Student: The target is a bacterial deazaflavin-dependent oxidoreductase of the nitroreductase family: MPVRAMAAGSGRDHSAGLRSAAMTNESSQESSQKGLSQKVEMEWETPSHDQIIEISRGHVMGMEMSDDDAVWCVAGMHHVLLHTIGRRSGDEHKVALPFWRDADGHRIVVGSFAGSTSDPSWVLNLRNREANPRVKVRIQGGMFWSEHVVLDGGPERDALWAALLEDRAWYADYQAKTDRVIPLVRLAETEAITD

The starting binder is a nanobody, numbered sequentially along its chain: QVQLVESGGGLVQPGGSLRLSCAASGFSIRSYFMIWVRQAPGKGPEWIAYILGEVSFIRDDSTKGRFTISRDNAKNTLYLQMTSLKPEDTALYYCARLDLYPNGKTYRGPGTQVTVSS

Predicted complex (target, then binder):
Amino acid sequence: MPVRAMAAGSGRDHSAGLRSAAMTNESSQESSQKGLSQKVEMEWETPSHDQIIEISRGHVMGMEMSDDDAVWCVAGMHHVLLHTIGRRSGDEHKVALPFWRDADGHRIVVGSFAGSTSDPSWVLNLRNREANPRVKVRIQGGMFWSEHVVLDGGPERDALWAALLEDRAWYADYQAKTDRVIPLVRLAETEAITD
Amino acid sequence: QVQLVESGGGLVQPGGSLRLSCAASGFSIRSYFMIWVRQAPGKGPEWIAYILGEVSFIRDDSTKGRFTISRDNAKNTLYLQMTSLKPEDTALYYCARLDLYPNGKTYRGPGTQVTVSS
Repeated sequence: MPVRAMAAGSGRDHSAGLRSAAMTNESSQESSQKGLSQKVEMEWETPSHDQIIEISRGHVMGMEMSDDDAVWCVAGMHHVLLHTIGRRSGDEHKVALPFWRDADGHRIVVGSFAGSTSDPSWVLNLRNREANPRVKVRIQGGMFWSEHVVLDGGPERDALWAALLEDRAWYADYQAKTDRVIPLVRLAETEAITD
Repeated sequence: QVQLVESGGGLVQPGGSLRLSCAASGFSIRSYFMIWVRQAPGKGPEWIAYILGEVSFIRDDSTKGRFTISRDNAKNTLYLQMTSLKPEDTALYYCARLDLYPNGKTYRGPGTQVTVSS
């Protein structure tokens, strides 16, 4: 799942090598270094797409190897390992996603793609119901099949989005970067998978 | 406040060893991607190794055989063990927290200098 963390779509803002690199980092560095000696919280430039992909693969590997809380709850957010079938390749793809629980306790994953103008590949795969009539979801200590629901718009999606923003305000920043309506996906626990 | 302070750098001869430390405060390192990054003179930052929980990952095959990342959760401290050091390992080494989720934002300390020279 390539991530275009800084740039949107077709050569848009966040394909911008100009933004991806030294300017923000240098600015943060100068600001952070001013009044401090050895302890500095310094913001660093957003990682490149290749670096994000590489790190994400490491997370998937960690989730496959360990039930450690630190692997499954990163930055205070619990994660799932979502399996999808590529509609063109037929290959299984795996992606680590933080989830949010709505008021009814349902797991919601967000197709934000860091504000990219394009939906992430896993969303595109989920929309292909012939290839993905249900999907395998791995959680800490378990697995289940999900008859997932992609919420591309409408009142239900908008109500969930508003509730999400109360808990995780940064998603508003992602929405501001793009004209697309960021999809939400409910991963209902349809059938437990037992070994 | 999120704070990271690296230490343990210095001047070593080729073939030598160093252990870098990174004391973290304001958050628990066990809950985040923790990364060692280095920046050689005139070059951009280079990610070397990552750790998340008990899982570690070395990015570069050449450093994979010489470098080991680890942590001590009770001390909230990240380590980079370097062996068989080469002049091309000369760099400013940073400890970093990566908030891969949600946005890939990275927080780093001021770094510790490693110089490998005769």

How does it sit on the target?

Tutor: The structures and binding effects here are plausible, but all are computed, not measured. Binder F33, W47, Y50 and L98 gather around I55 on a target helix. Binder Y101 hydrogen-bonds to nearby target H59, while binder L52 lies against target H59, A70, V71 and V74. Framework residues and T106 of the binder meet W44 in a target loop.

Student: What happens with S31->L in CDR1 and N103->S in CDR3?

Tutor: Predicted affinity is about the same, so the starting design remains the current lead. Leucine keeps the backbone hydrogen bond to target A75 and adds contact with target D69. Serine, however, loses the asparagine's packing and backbone hydrogen bond with target Y174, and the pose shifts. Gains and losses may cancel.

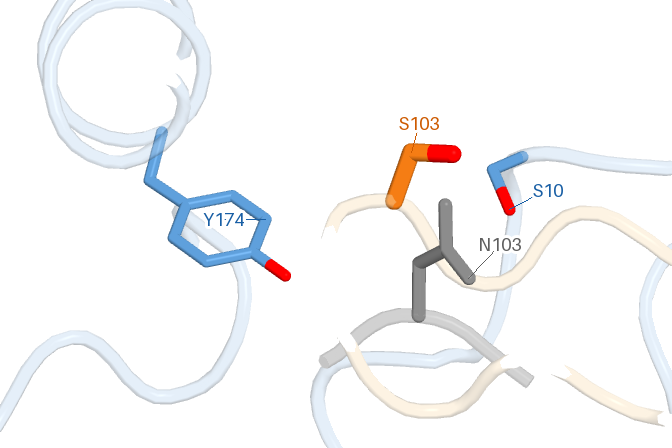
N103->S is shown near target S10 and Y174, with the old side chain gray, the new one orange and target residues blue. Here and below, any dashes link polar atoms that lie close in one sampled model; only those that persist from model to model count as bonds in the text.

Student: And S31->Y with E54->L in CDR2?

Tutor: The pair is predicted to be harmless but no improvement, and is not kept. Tyrosine rests against target D69 and A70. Leucine removes a negative charge close to target D68, which should ease repulsion, but the backbone hydrogen bond to that residue goes too. So does a salt bridge from binder R59 to the target's own E54.

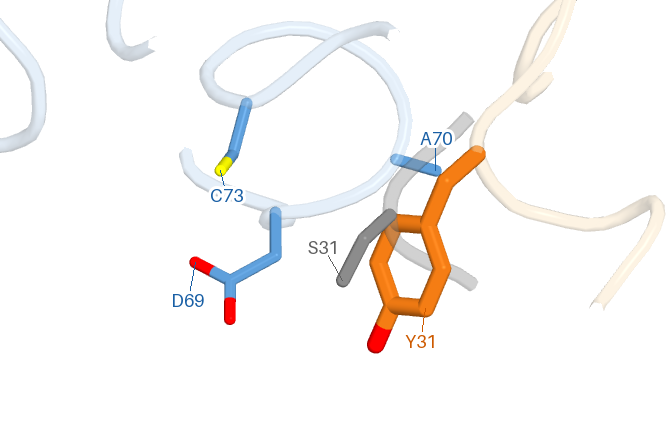
S31->Y is shown with target D69, A70 and C73.

Student: What about S56->Y in CDR2 with T106->L in CDR3?

Tutor: Together they are predicted to stabilize the complex, and this design becomes the current lead. Binder S56 has no steady partner, whereas Y56 lies against target M6 and hydrogen-bonds to its backbone. In the shifted pose, binder F57 meets target A5 and binder I58 bonds to the backbone of target R4, suggesting that CDR2 pairs with a target strand. Binder L106 keeps contact with target W44, while its backbone bond moves from there to target E45. Neither mutation can take the credit alone.

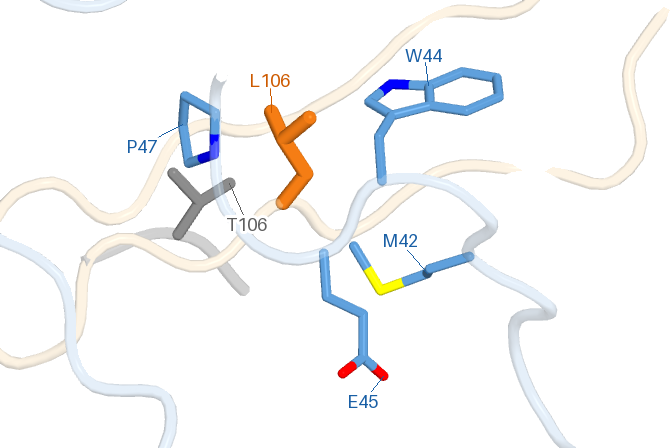
T106->L is shown with target M42, W44, E45 and P47.

Student: On that lead, what does F57->V in CDR2 do?

Tutor: It is computed to be neutral, and the lead stands. The phenylalanine touches target A5 and G58, while the smaller valine has no lasting contact. New contacts elsewhere, including a hydrogen bond from binder Y94 to target E45, may compensate.

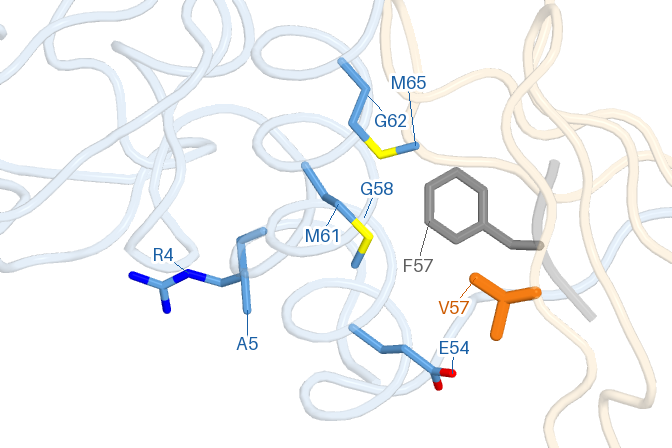
F57->V is shown with target R4, A5, E54, G58 and M61.

Student: How does N103->H fare?

Tutor: Predicted affinity hardly moves, so the asparagine stays. In the current lead it only grazes target Y174. Histidine sits against target D173 and hydrogen-bonds to it, and binder R108 gains a salt bridge to target E45. The contacts don't explain why these additions bring no benefit.

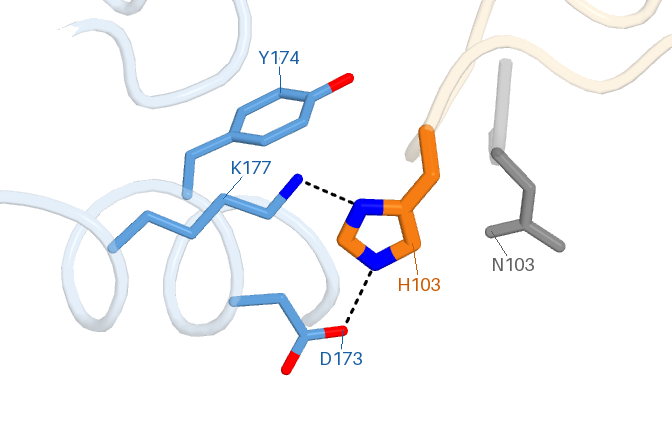
N103->H is shown with target D173, Y174 and K177, with the old binder laid onto the new pose.

Student: What about F57->N?

Tutor: That mutation is predicted to destabilize the complex and is dropped. Asparagine only brushes target A5, M6 and E54. Losing the ring is an incomplete explanation, since valine is tolerated. Here, though, binder Y56 also loses its backbone bond to target M6, and binder E54 its bond to target D68. A polar side chain may support this stretch of CDR2 less well than a hydrophobic one.

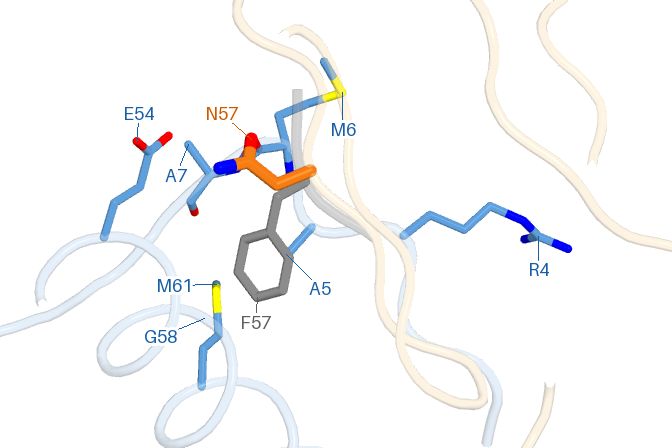
F57->N is shown with target A5, M6, E54 and G58.

Student: Suppose CDR3 takes N103->G and G104->N?

Tutor: The swap is computed to make little difference, leaving the lead as it is. Binder G103 makes a backbone hydrogen bond to target Y174, and N104 reaches target I52, where the old glycine only skims target E45, T46 and P47. But binder P102 loses its own bond to target Y174, so this looks like an exchange of contacts.

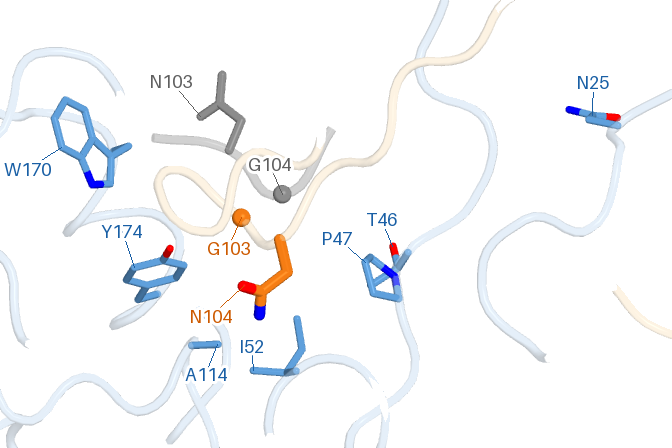
N103->G and G104->N are shown with target T46, P47, I52, W170 and Y174.

Student: What does E54->P do in the binder?

Tutor: Predicted affinity is higher, and this design becomes the current lead. The glutamate hydrogen-bonds to target S66 and D68, but puts its charge beside that aspartate's. Proline rests against target D68 without repulsion and makes a backbone bond to target A8. Binder Y101 also gains contact with target W170 and Y174. Charge removal may be only part of the reason, since leucine here brings no gain alongside S31->Y. Proline's rigid backbone may also suit the loop.

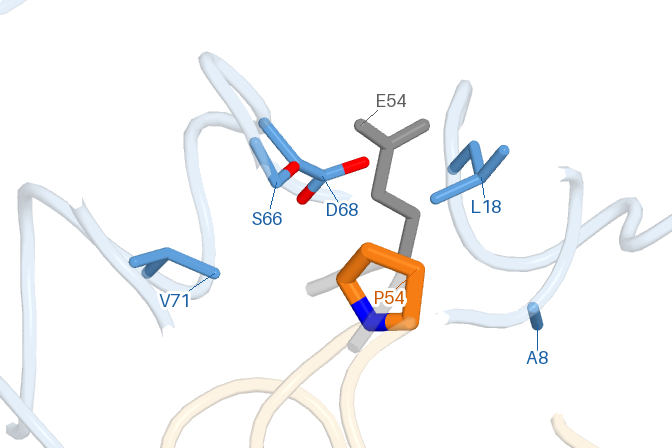
E54->P is shown with target A8, S66, D68 and V71.

Student: And S31->G by itself?

Tutor: It is predicted to be harmless, with no gain to carry forward. Glycine makes the same hydrogen bond to target A75 as serine. That bond joins the backbones, so it needs no side chain.

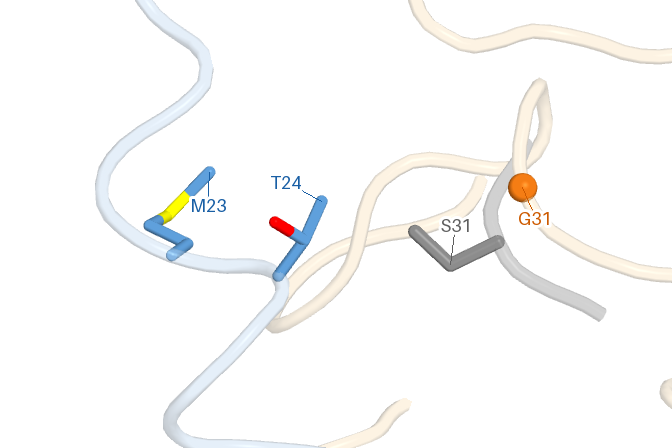
S31->G is shown with target M23 and T24.

Student: What about R30->L, next door in CDR1?

Tutor: The computed effect is neutral, and the lead is unchanged. Arginine only skims target A21 and A70 in this pose, and leucine hardly reaches the latter. There seems to be little at stake for either side chain.

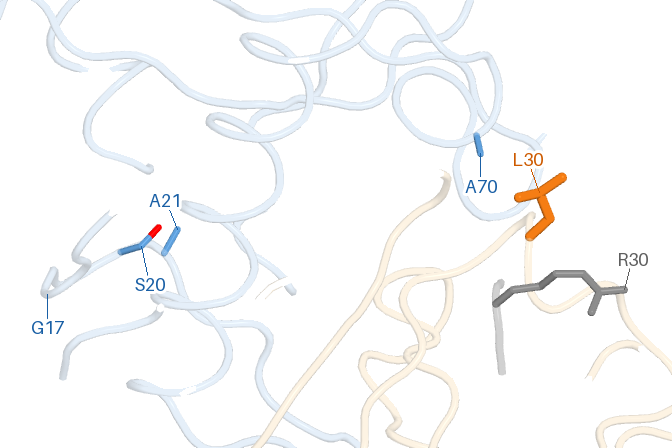
R30->L is shown with target G17, S20, A21 and A70.

Student: How about Y50->S in CDR2 with R97->W in CDR3?

Tutor: This design is computed to be unfavorable and is set aside. Binder Y50 covers target V3, E54 and I55, and the small serine keeps none of that. Binder R97 only grazes target V40, and tryptophan finds no steady partner. Lost aromatic packing is a likely cause, although the bulky tryptophan could also disturb the binder.

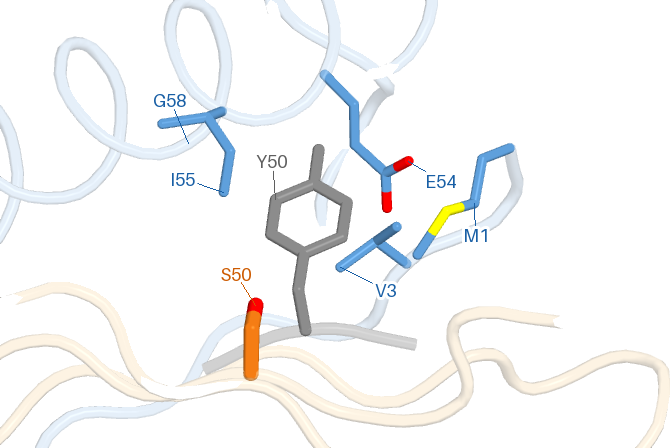
Y50->S is shown with target V3, E54, I55 and G58.

Student: What comes of Y32->F in CDR1?

Tutor: Predicted affinity stays level, so the lead keeps its tyrosine. Either ring lies against target A75, suggesting that the hydroxyl adds little.

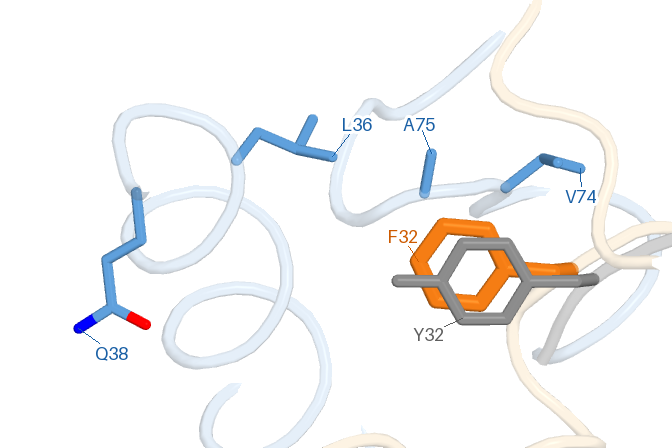
Y32->F is shown with target L36, Q38, V74 and A75.

Student: And S31->F with P102->A in CDR3?

Tutor: The pair is predicted to be helpful, making this design the current lead. Phenylalanine adds packing against target D69 and A70 while preserving the bond to target A75. Alanine, like proline, touches target W170 and bonds through its backbone to target Y174. Elsewhere, binder F33, I35 and L98 gain contact with target V74, I55 and P47, respectively.

Tyrosine at binder position 31 makes similar contacts in an earlier design without a gain, so the ring alone may not explain this. The benefit could come from closer hydrophobic packing across the interface, through either mutation or both.

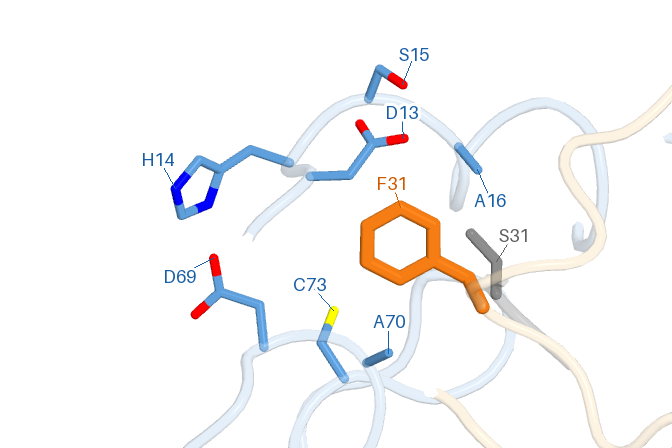
S31->F is shown with target D69, A70 and C73, with the old binder laid onto the new pose.

Student: What happens with N103->V and L106->P?

Tutor: Predicted affinity is far lower, and neither mutation is kept. Valine engages target W170, D173 and Y174 more than asparagine does. Proline touches target W44, but gives up leucine's packing against target E45 and P47 and its backbone bond to E45. Binder V2 and L4 also leave target M42. Proline has no backbone NH to donate, which could undo the pairing with this target loop, though valine may share the blame.

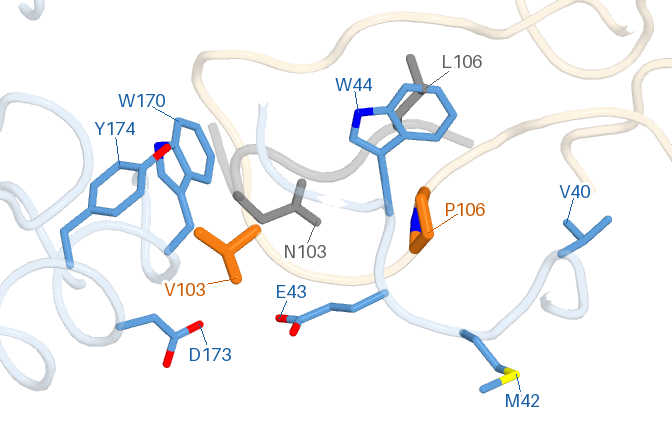
N103->V and L106->P are shown with target M42, W44, W170, D173 and Y174, with the old binder laid onto the new pose.

Student: What about R30->N with L98->E in CDR3?

Tutor: They are predicted to be very harmful, so the lead stands. In this lead, binder R30 forms a salt bridge with target D68, which neutral asparagine cannot replace. Binder L98 sits against target P47 and I55, whereas glutamate keeps only I55 and puts a charge against a hydrophobic surface. Binder W47 and Y50 lose packing too. Burying that charge is probably costly, but the two mutations' effects cannot be separated.

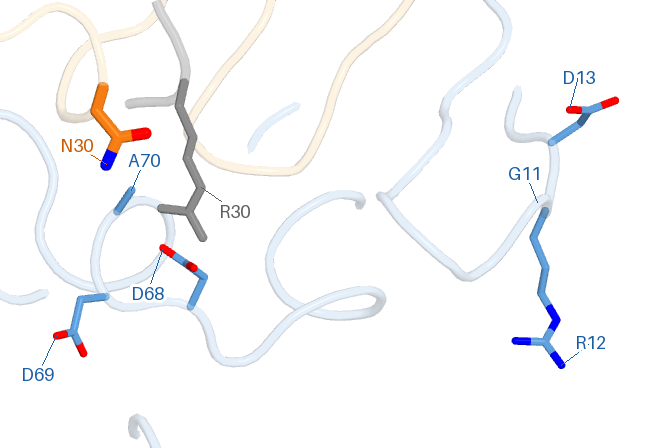
R30->N is shown with target D68, D69 and A70.

Student: Which design comes out best overall?

Tutor: The one carrying S31->F, E54->P, S56->Y, P102->A and T106->L. Its predicted affinity is far higher than the starting design's, and its interface is modelled with confidence.

Its sequence is: QVQLVESGGGLVQPGGSLRLSCAASGFSIRFYFMIWVRQAPGKGPEWIAYILGPVYFIRDDSTKGRFTISRDNAKNTLYLQMTSLKPEDTALYYCARLDLYANGKLYRGPGTQVTVSS

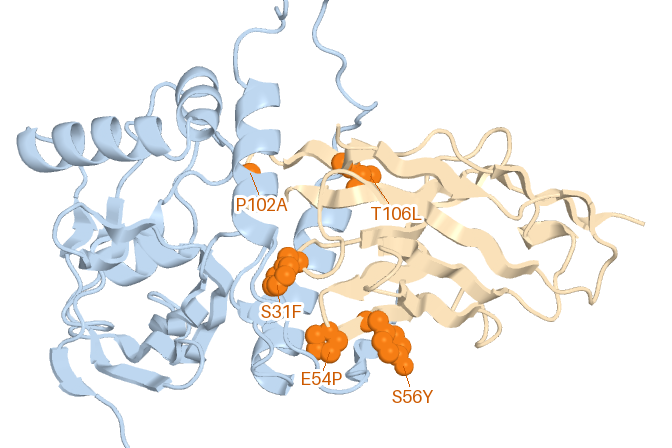
The whole final complex is shown with the target pale blue, the binder pale orange and the side chains that differ from the start as orange spheres.

Student: So what does this target want from a binder?

Tutor: The predictions favor a hydrophobic center around target I55, built from binder F33, I35, W47, Y50, L98 and L100, with binder Y101 hydrogen-bonding to target H59. They also favor backbone pairing: binder Y56, I58 and D60 with target M6, R4 and P2, and binder L106 and R108 with target E45 and E43.

On the binder, they favor proline at 54 beside target D68 and a hydrophobic residue at 57. Tyrosine at 56 with leucine at 106, and phenylalanine at 31 with alanine at 102, are supported as pairs. Positions 31 and 103 accept several side chains, so an added contact there is no promise of a gain. The predictions argue against asparagine at 57 and, on the less certain evidence of paired mutations, against a small residue at 50, a charge at 98, proline at 106 and losing the R30 salt bridge once it forms.